User: Which surface does this 94-residue minibinder cover on its target, a cyclic nucleotide-binding protein from Verrucomicrobiota?

Target: MSPQPPFIPIFEGLDKEILDYLWKQVEKMEVPAGTVIVREGEPGNRLFLMGSGFVRVCKRFDQPDEVELAGLTEGDFFGEMCILETLPRAATVQAVTEATLYSMSSALFFNLQENYPAQYTILVLNIARDLSRRLRALDERFTALHQ

Starting binder: MKVKLQNGILKLSKKDIRAFLYYPPYRGIGILAFLSKDKEKAKKIFERFKEEVEKKGLSLPKQKKSALKFPRTEKELEKYREILKKVFEEVMKE

Backbone model:
């Protein structure tokens, strides 16, 4: 039997044709525990989708003042800022467990925008909604810590 | 043992073992994962954590690959943190 398709919430609402196209274009990566997938300060041009495993997001990786920012697992994504902005990687992402990832290049985003603008809009809105939920949840946690 | 709690992530470290207990603010799922060169000791910590969780009547985590996942227990998160600290320290003393 074929494995179950990964849980990718930002693909919700896309046409089947576009989903088939995206799955053919993404690069599947399987990384061992401990792998540094993205390094703070480096240039980047790929967004990563979590298929399985657990990764941690931190600043000042492997330094005495290292800061844990977030943990990501199935259904999460990271690296979107390099696609949406021209800035270097904002944080380091390291696999804590072995992990399966799917990466989307900036070229894939550009092609989607150029050839399927309505579908591109759905994808970008899903990303924006997810980021909005993350921000709201962090605001709530911050408020609870400072009561 | 080193203990850090930052942005909702509890990180415990000793020797070759780091444990991460994390409650994502937007997912409703608690995650316990290990980055360890000593797989047997990490497994022992996993199993004892599950035993203590069960003893206290808390929601049991479901294991996936090299990490445990469990239902969201926002009110119970601090209880899970205390259990992990205790179990981690006990196993590392053995």
């Amino acid at each position: 039997m074929s494995p179950q398709p990964p849980f990718i919430p930002i693909f919700e609402g896309l046409d089947k044709e576009i989903l088939d196209y995206l799955w053919k274009q993404v690069e599947k990566m399987e990384v061992p525990a401990g792998t540094v997938i993205v390094r703070e300060g480096e240039p980047g041009n790929r967004l990563f989708l979590m298929g399985s495993g657990f990764v941690r997001v931190c600043k000042r990786f492997d330094q005495p003042d290292e800061v844990e920012l977030a943990g990501l697992t199935e259904g999460d994504f990271f690296g979107e800022m390099c696609i949406l902005e021209t800035l270097p990687r904002a944080a380091t992402v390291q696999a804590v467990t072995e992990a399966t990832l799917y990466s989307m290049s900036s070229a894939l985003f550009f092609n989607l925008q150029e050839n399927y603008p309505a579908q591109y809009t759905i994808l970008v809105l899903n990303i924006a909604r997810d980021l909005s939920r993350r921000l709201r949840a962090l605001d709530e946690r911050f408020t609870a810590l400072h009561q | 043992m080193k203990v850090k709690l930052q942005n909702g992530i509890l990180k415990l470290s000793k020797k070759d073992i780091r444990a991460f207990l994390y409650y994502p603010p937007y997912r409703g799922i608690g995650i316990l994962a290990f980055l360890s060169k000593d797989k047997e000791k990490a497994k022992k910590i996993f199993e004892r954590f599950k035993e203590e969780v069960e003893k206290k009547g808390l929601s049991l985590p479901k294991q996936k690959k090299s990490a445990l996942k469990f239902p969201r227990t926002e009110k119970e998160l601090e209880k899970y943190r205390e259990i992990l600290k205790k179990v981690f320290e006990e196993v590392m003393k053995e």

Model: It covers a set of target strands bearing F54, R56 and V67 through G71, nearby loop residues such as T73 and V96, and a helix presenting R134, A137, L138 and R141. Every structure and outcome here is computed, with no binding measured.

User: What happens to affinity when P25W is introduced into the binder?

Model: Predicted affinity falls sharply. P25, in a binder loop, rests against A137, L138 and R141 of the target helix, while the mutant cannot be placed reliably. Tryptophan may be too large here, or the loop may need proline's rigidity. The starting design remains the running best.

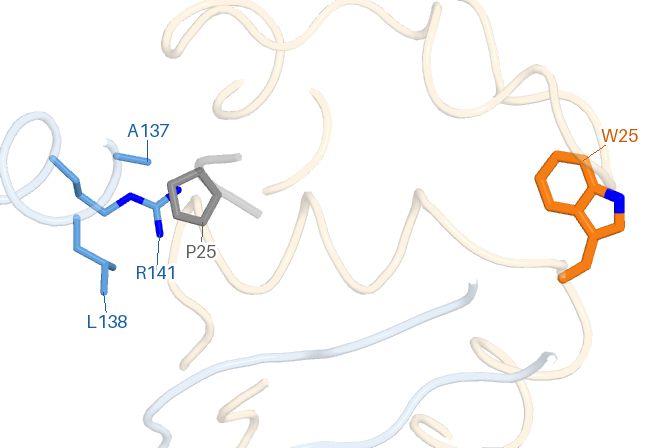
P25W overlaid on the earlier pose, with the old side chain gray, the new one orange, and target A137, L138 and R141 blue. Each close-up shows one of several predicted models, with close polar atoms joined by dashes; a bond that most other predictions lack is treated as absent in the text.

User: How does I31V affect the thermodynamic favourability of binding?

Model: It is essentially unaffected in the prediction. On the binder's fourth strand, I31 touches target F54 and T73. Valine, one carbon smaller, keeps only F54, suggesting that the T73 contact is dispensable. The substitution is not adopted.

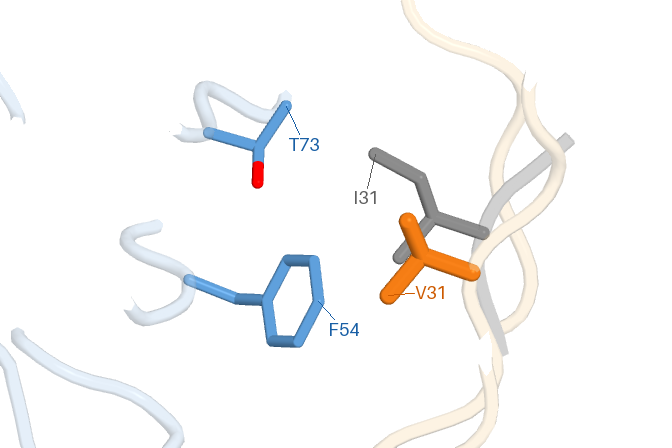
I31V beside target F54 and T73.

User: What does F20Q do to affinity?

Model: It greatly reduces predicted affinity. F20, on the binder's third strand, lies against target F54, R56 and V96, and with glutamine no dependable binding mode emerges. A flexible amide probably cannot replace an aromatic ring on this largely hydrophobic patch, so F20 stays.

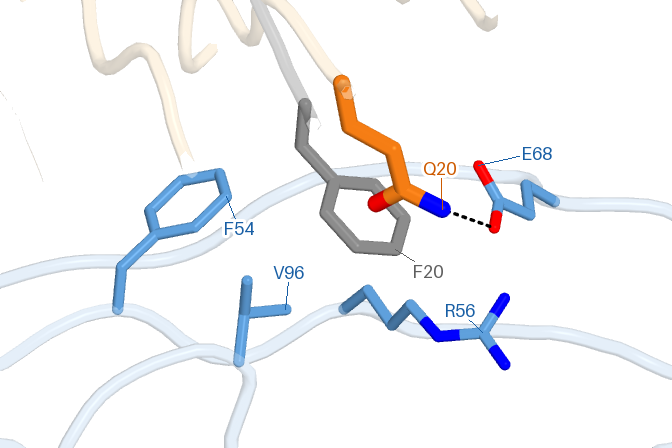
F20Q with target F54, R56, E68 and V96.

User: Is the mutant with Q6P and I9H an upgrade or a downgrade?

Model: A predicted downgrade, so both are dropped. Binder Q6, on the first strand, touches target V67 and hydrogen-bonds to the E68 backbone, while binder I9, on the second, meets target E68 and A70. The mutant's placement is uncertain. Proline could distort the strand and histidine could spoil nonpolar packing, but their effects cannot be separated.

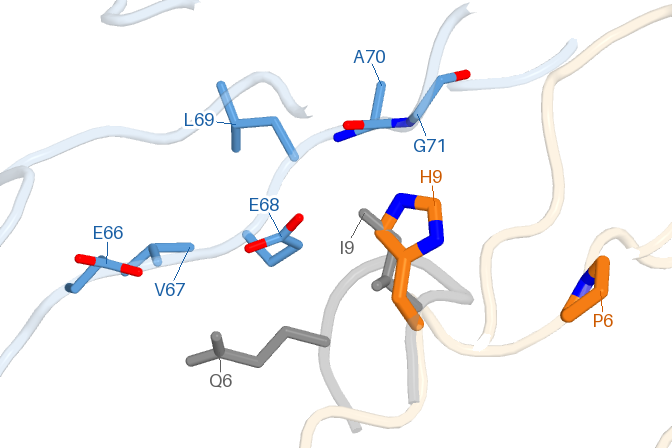
Q6P and I9H along target residues E66 through G71.

User: What happens to affinity with I29P?

Model: Computed affinity rises, making this the running best. Neither residue at this binder loop position keeps in contact with the target. Elsewhere, binder Y22 gains a hydrogen bond to the target G71 backbone, and binder R27 gains a salt bridge to target D130. Proline may hold the loop in a shape that positions these neighbours better.

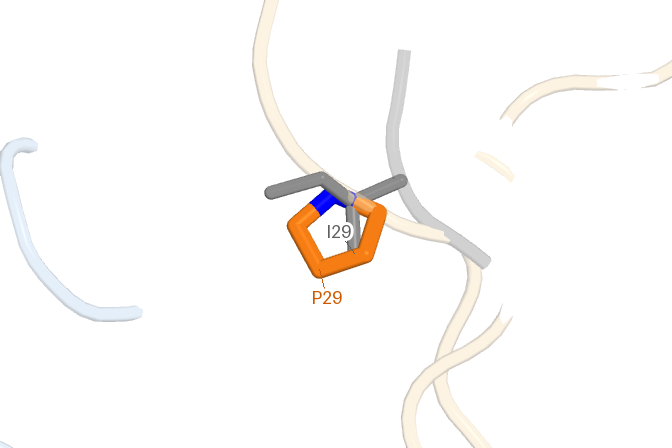
I29P, with no target residue near enough to draw.

User: How does the favourability of binding respond to A33L in the binder?

Model: It goes down steeply in the model, and alanine stays. From the fourth strand, this alanine only grazes target F54, V96 and T97. That might look like a gap to fill, yet the leucine mutant has no convincing docked position. There is probably too little room for it.

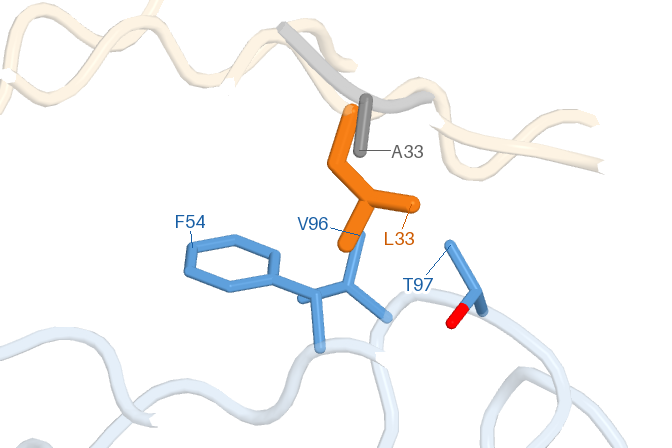
A33L superimposed on the earlier pose, near target F54, V96 and T97.

User: What do R18D and Y22H together do to affinity?

Model: They reduce predicted affinity greatly, and neither is kept. Both sit on the binder's third strand. R18 is near the similarly charged target R56, while Y22 lies on target F54, A70 and G71 and bonds to the G71 backbone. Aspartate should in principle relieve the repulsion, but the pair yields no reliable complex. Losing tyrosine's packing may outweigh that relief, or aspartate, a poor strand former, may itself do harm.

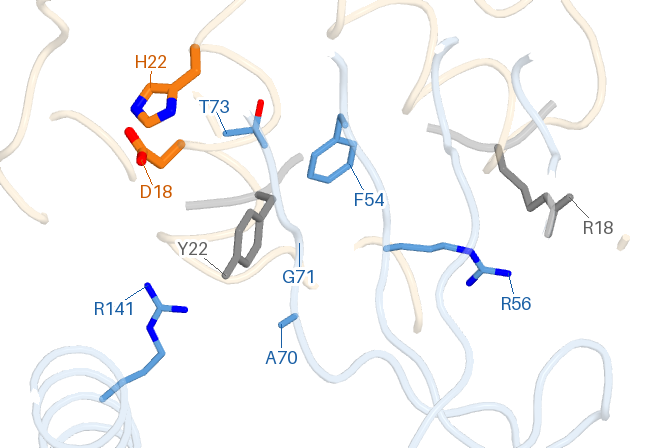
R18D and Y22H overlaid on the earlier pose, with target F54, R56, A70 and G71 among the residues shown.

User: Is Q6V an upgrade or a downgrade for binding?

Model: A downgrade, by prediction. Glutamine's contact with target V67 and its hydrogen bond to the E68 backbone give way to a faint touch on E68. Binder Y22 also loses contact with target A70. Valine suits strands, so the likely problem is its short side chain, which cannot hydrogen-bond. Q6 stays.

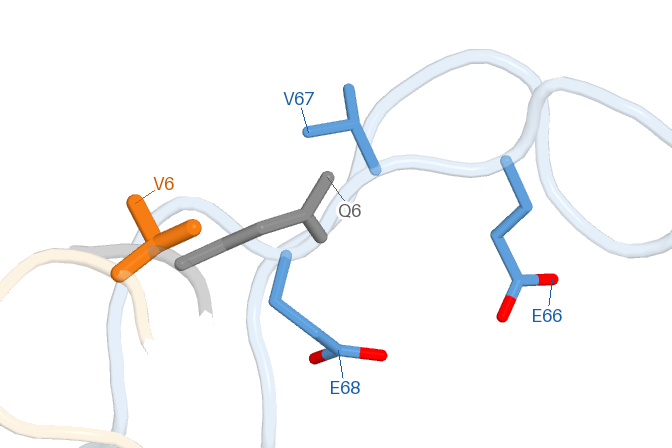
Q6V next to target E66, V67 and E68.

User: What happens to affinity when Q6K and P24N are introduced?

Model: Modelled affinity falls a long way, and both are discarded. Binder Q6 engages target V67 and E68, whereas P24, in a binder loop, just brushes target R141. The mutant has no trustworthy placement. Lysine may be a poor stand-in for the amide, and asparagine may loosen the loop, but neither can be blamed alone.

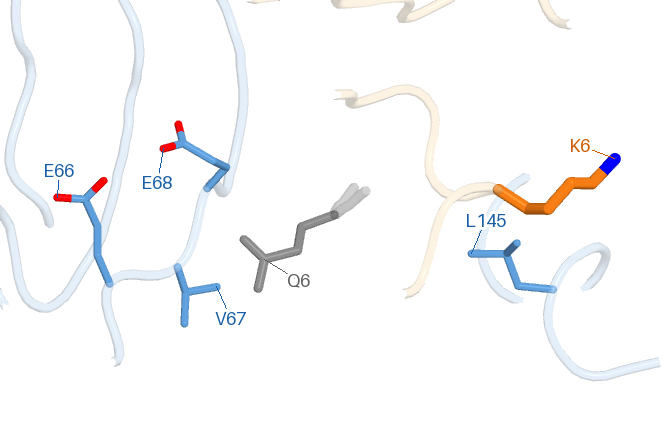
Q6K laid over the earlier pose, beside target E66, V67, E68 and L145.

User: How is the favourability of binding affected by I31V with A42T?

Model: It goes up in the prediction, and both enter the running best. Binder V31 again keeps target F54 and loses T73. Position 42, in the binder's first helix, makes no lasting target contact as either residue, while binder K65 gains a hydrogen bond to target S52. I31V alone is neutral in the starting design, which hints at a role for threonine or the combination, but the contacts do not settle why.

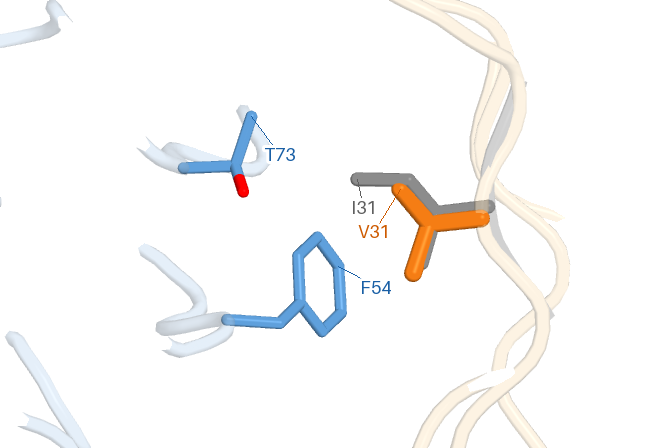
I31V, from the mutant also carrying A42T, with target F54 and T73.

User: What does K69W do to affinity?

Model: It raises predicted affinity and is carried forward. On the binder's sixth strand, lysine hydrogen-bonds to target T73 and forms a salt bridge with E74. Tryptophan instead lies against target G53 and T73. Binder Q6 and F20 gain packing on target E68 and F54 respectively, though binder K65 loses its bond to target S52. Glycine has no side chain, so it may offer a flat spot where a broad ring is worth more than exposed polar bonds.

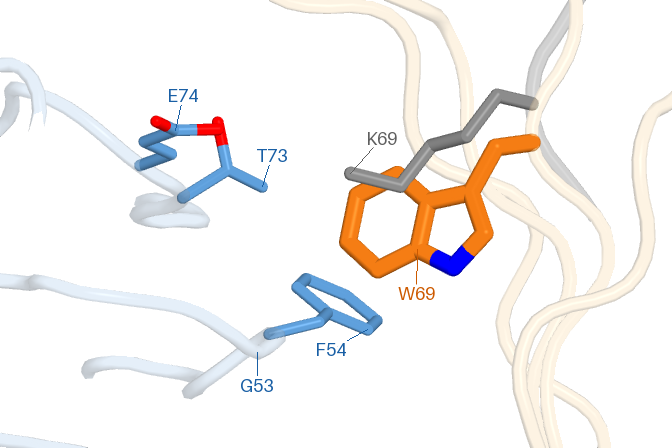
K69W with target G53, F54, T73 and E74.

User: Is the mutant with Q63E and L77A an upgrade or a downgrade?

Model: Neither; it is a predicted sideways move and is not kept. These positions, in the binder's fifth strand and second helix, have no persistent target contact before or after. Binder K65 regains its bond to target S52, while binder R72 comes near the likewise positive target R141, and those changes may offset each other.

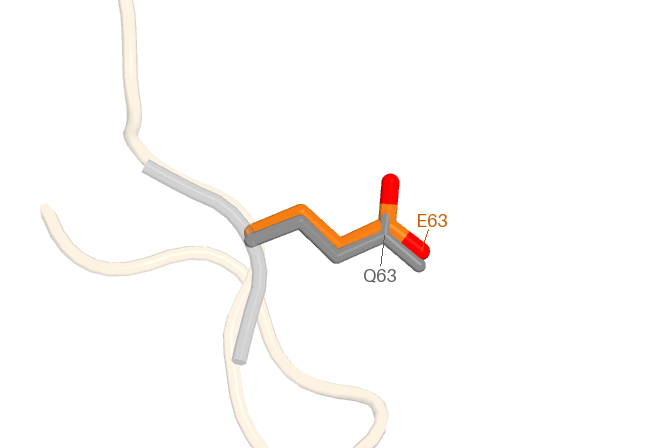
Q63E, with no target residue within drawing range.

User: What happens to affinity with K14L?

Model: Expected affinity holds steady. Neither lysine nor leucine engages the target consistently from this spot on the binder's second strand, which probably explains why removing the charge matters little. The running best keeps K14.

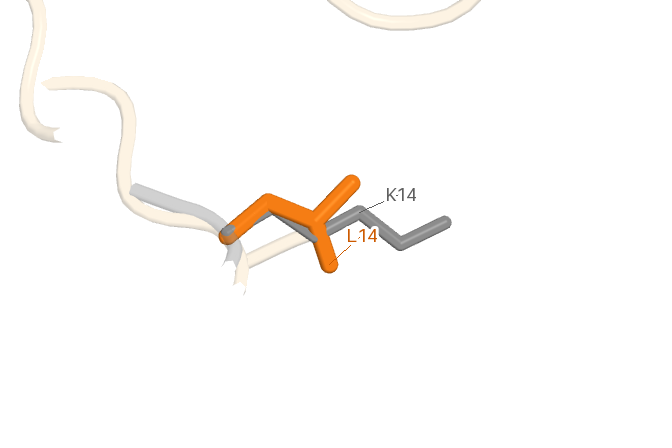
K14L, with no target residue close enough to show.

User: How do V31M and F34N affect the favourability of binding?

Model: It goes down greatly in the model, so neither is adopted. On the binder's fourth strand, V31 rests on target F54 and F34 lightly touches target V96. The mutant cannot be docked with confidence. Methionine might crowd the interface, or asparagine might deprive the binder's fold of hydrophobic support.

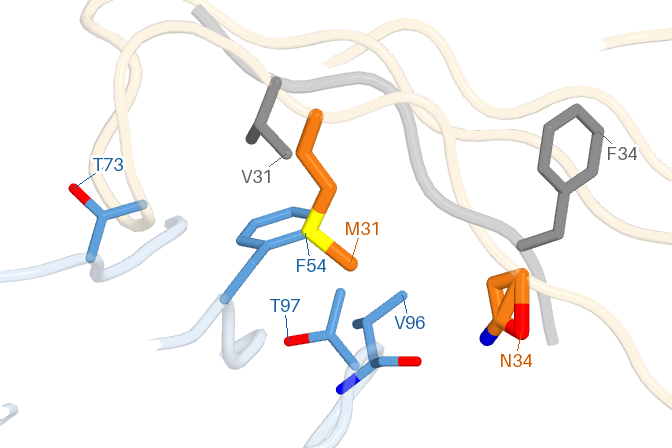
V31M and F34N overlaid on the earlier pose, with target F54, T73, V96 and T97.

User: What do Y22Q and P25L do to affinity?

Model: They reduce it in the prediction and are left out. Binder Q22 retains tyrosine's contacts with target F54 and G71, including the backbone hydrogen bond. Binder L25 keeps target A137 and L138 and adds R134. However, the backbones of binder Y23 and P24 lose their hydrogen bonds to target R141, which bonds to the binder N7 backbone instead, and binder Q6 loses its packing on target E68. A shifted loop could explain the decline, though neither substitution is isolated.

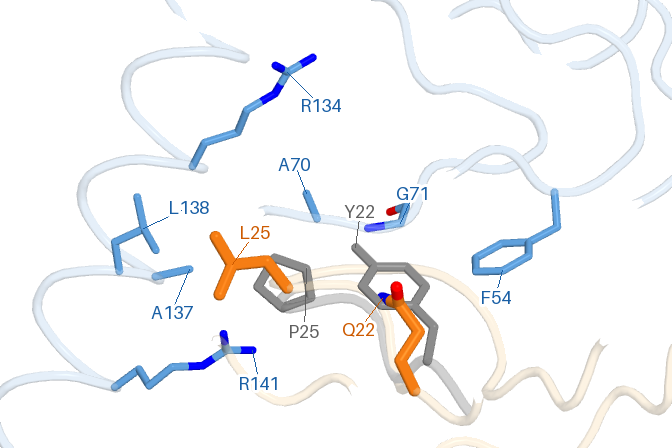
Y22Q and P25L with target F54, A70, G71, R134, A137, L138 and R141.

User: Which design is best overall?

Model: The one carrying I29P, I31V, A42T and K69W, which is predicted to bind far better than the start and has a confidently modelled interface.

Final binder: MKVKLQNGILKLSKKDIRAFLYYPPYRGPGVLAFLSKDKEKTKKIFERFKEEVEKKGLSLPKQKKSALWFPRTEKELEKYREILKKVFEEVMKE

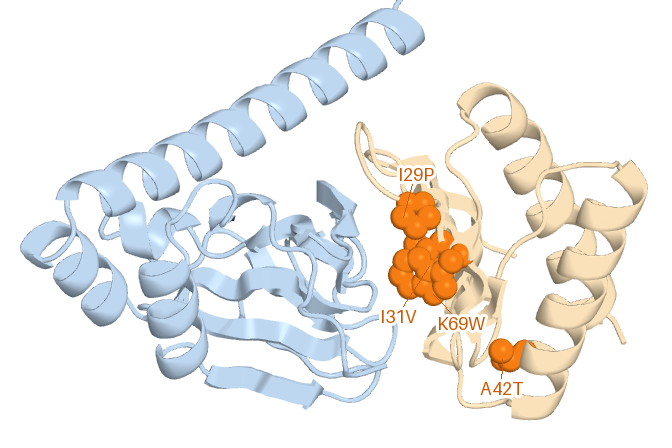
The final complex, with the target pale blue, the binder pale orange, and side chains that differ from the start as orange spheres.

User: What does this target want from a binder?

Model: The predictions favor a close-fitting hydrophobic face over target F54 and V96, built from an aromatic binder F20, a small A33, and valine or isoleucine at 31, with Y22 alongside. They favor glutamine at binder position 6 to reach the target E68 backbone, and tryptophan at 69 to cover target G53 and T73.

Against the target helix, they favor a proline-rich binder loop. P25 meets target A137 and L138, the loop backbone bonds to target R141, and binder R27 pairs with target D76 and D130, apparently helped by P29.

The binder changes to avoid are added bulk at 25 or 33, a polar replacement for F20, and a short nonpolar residue at 6. Replacing I9, R18, Y22, P24 or F34 also looks risky in the predictions, though that evidence comes only from paired substitutions.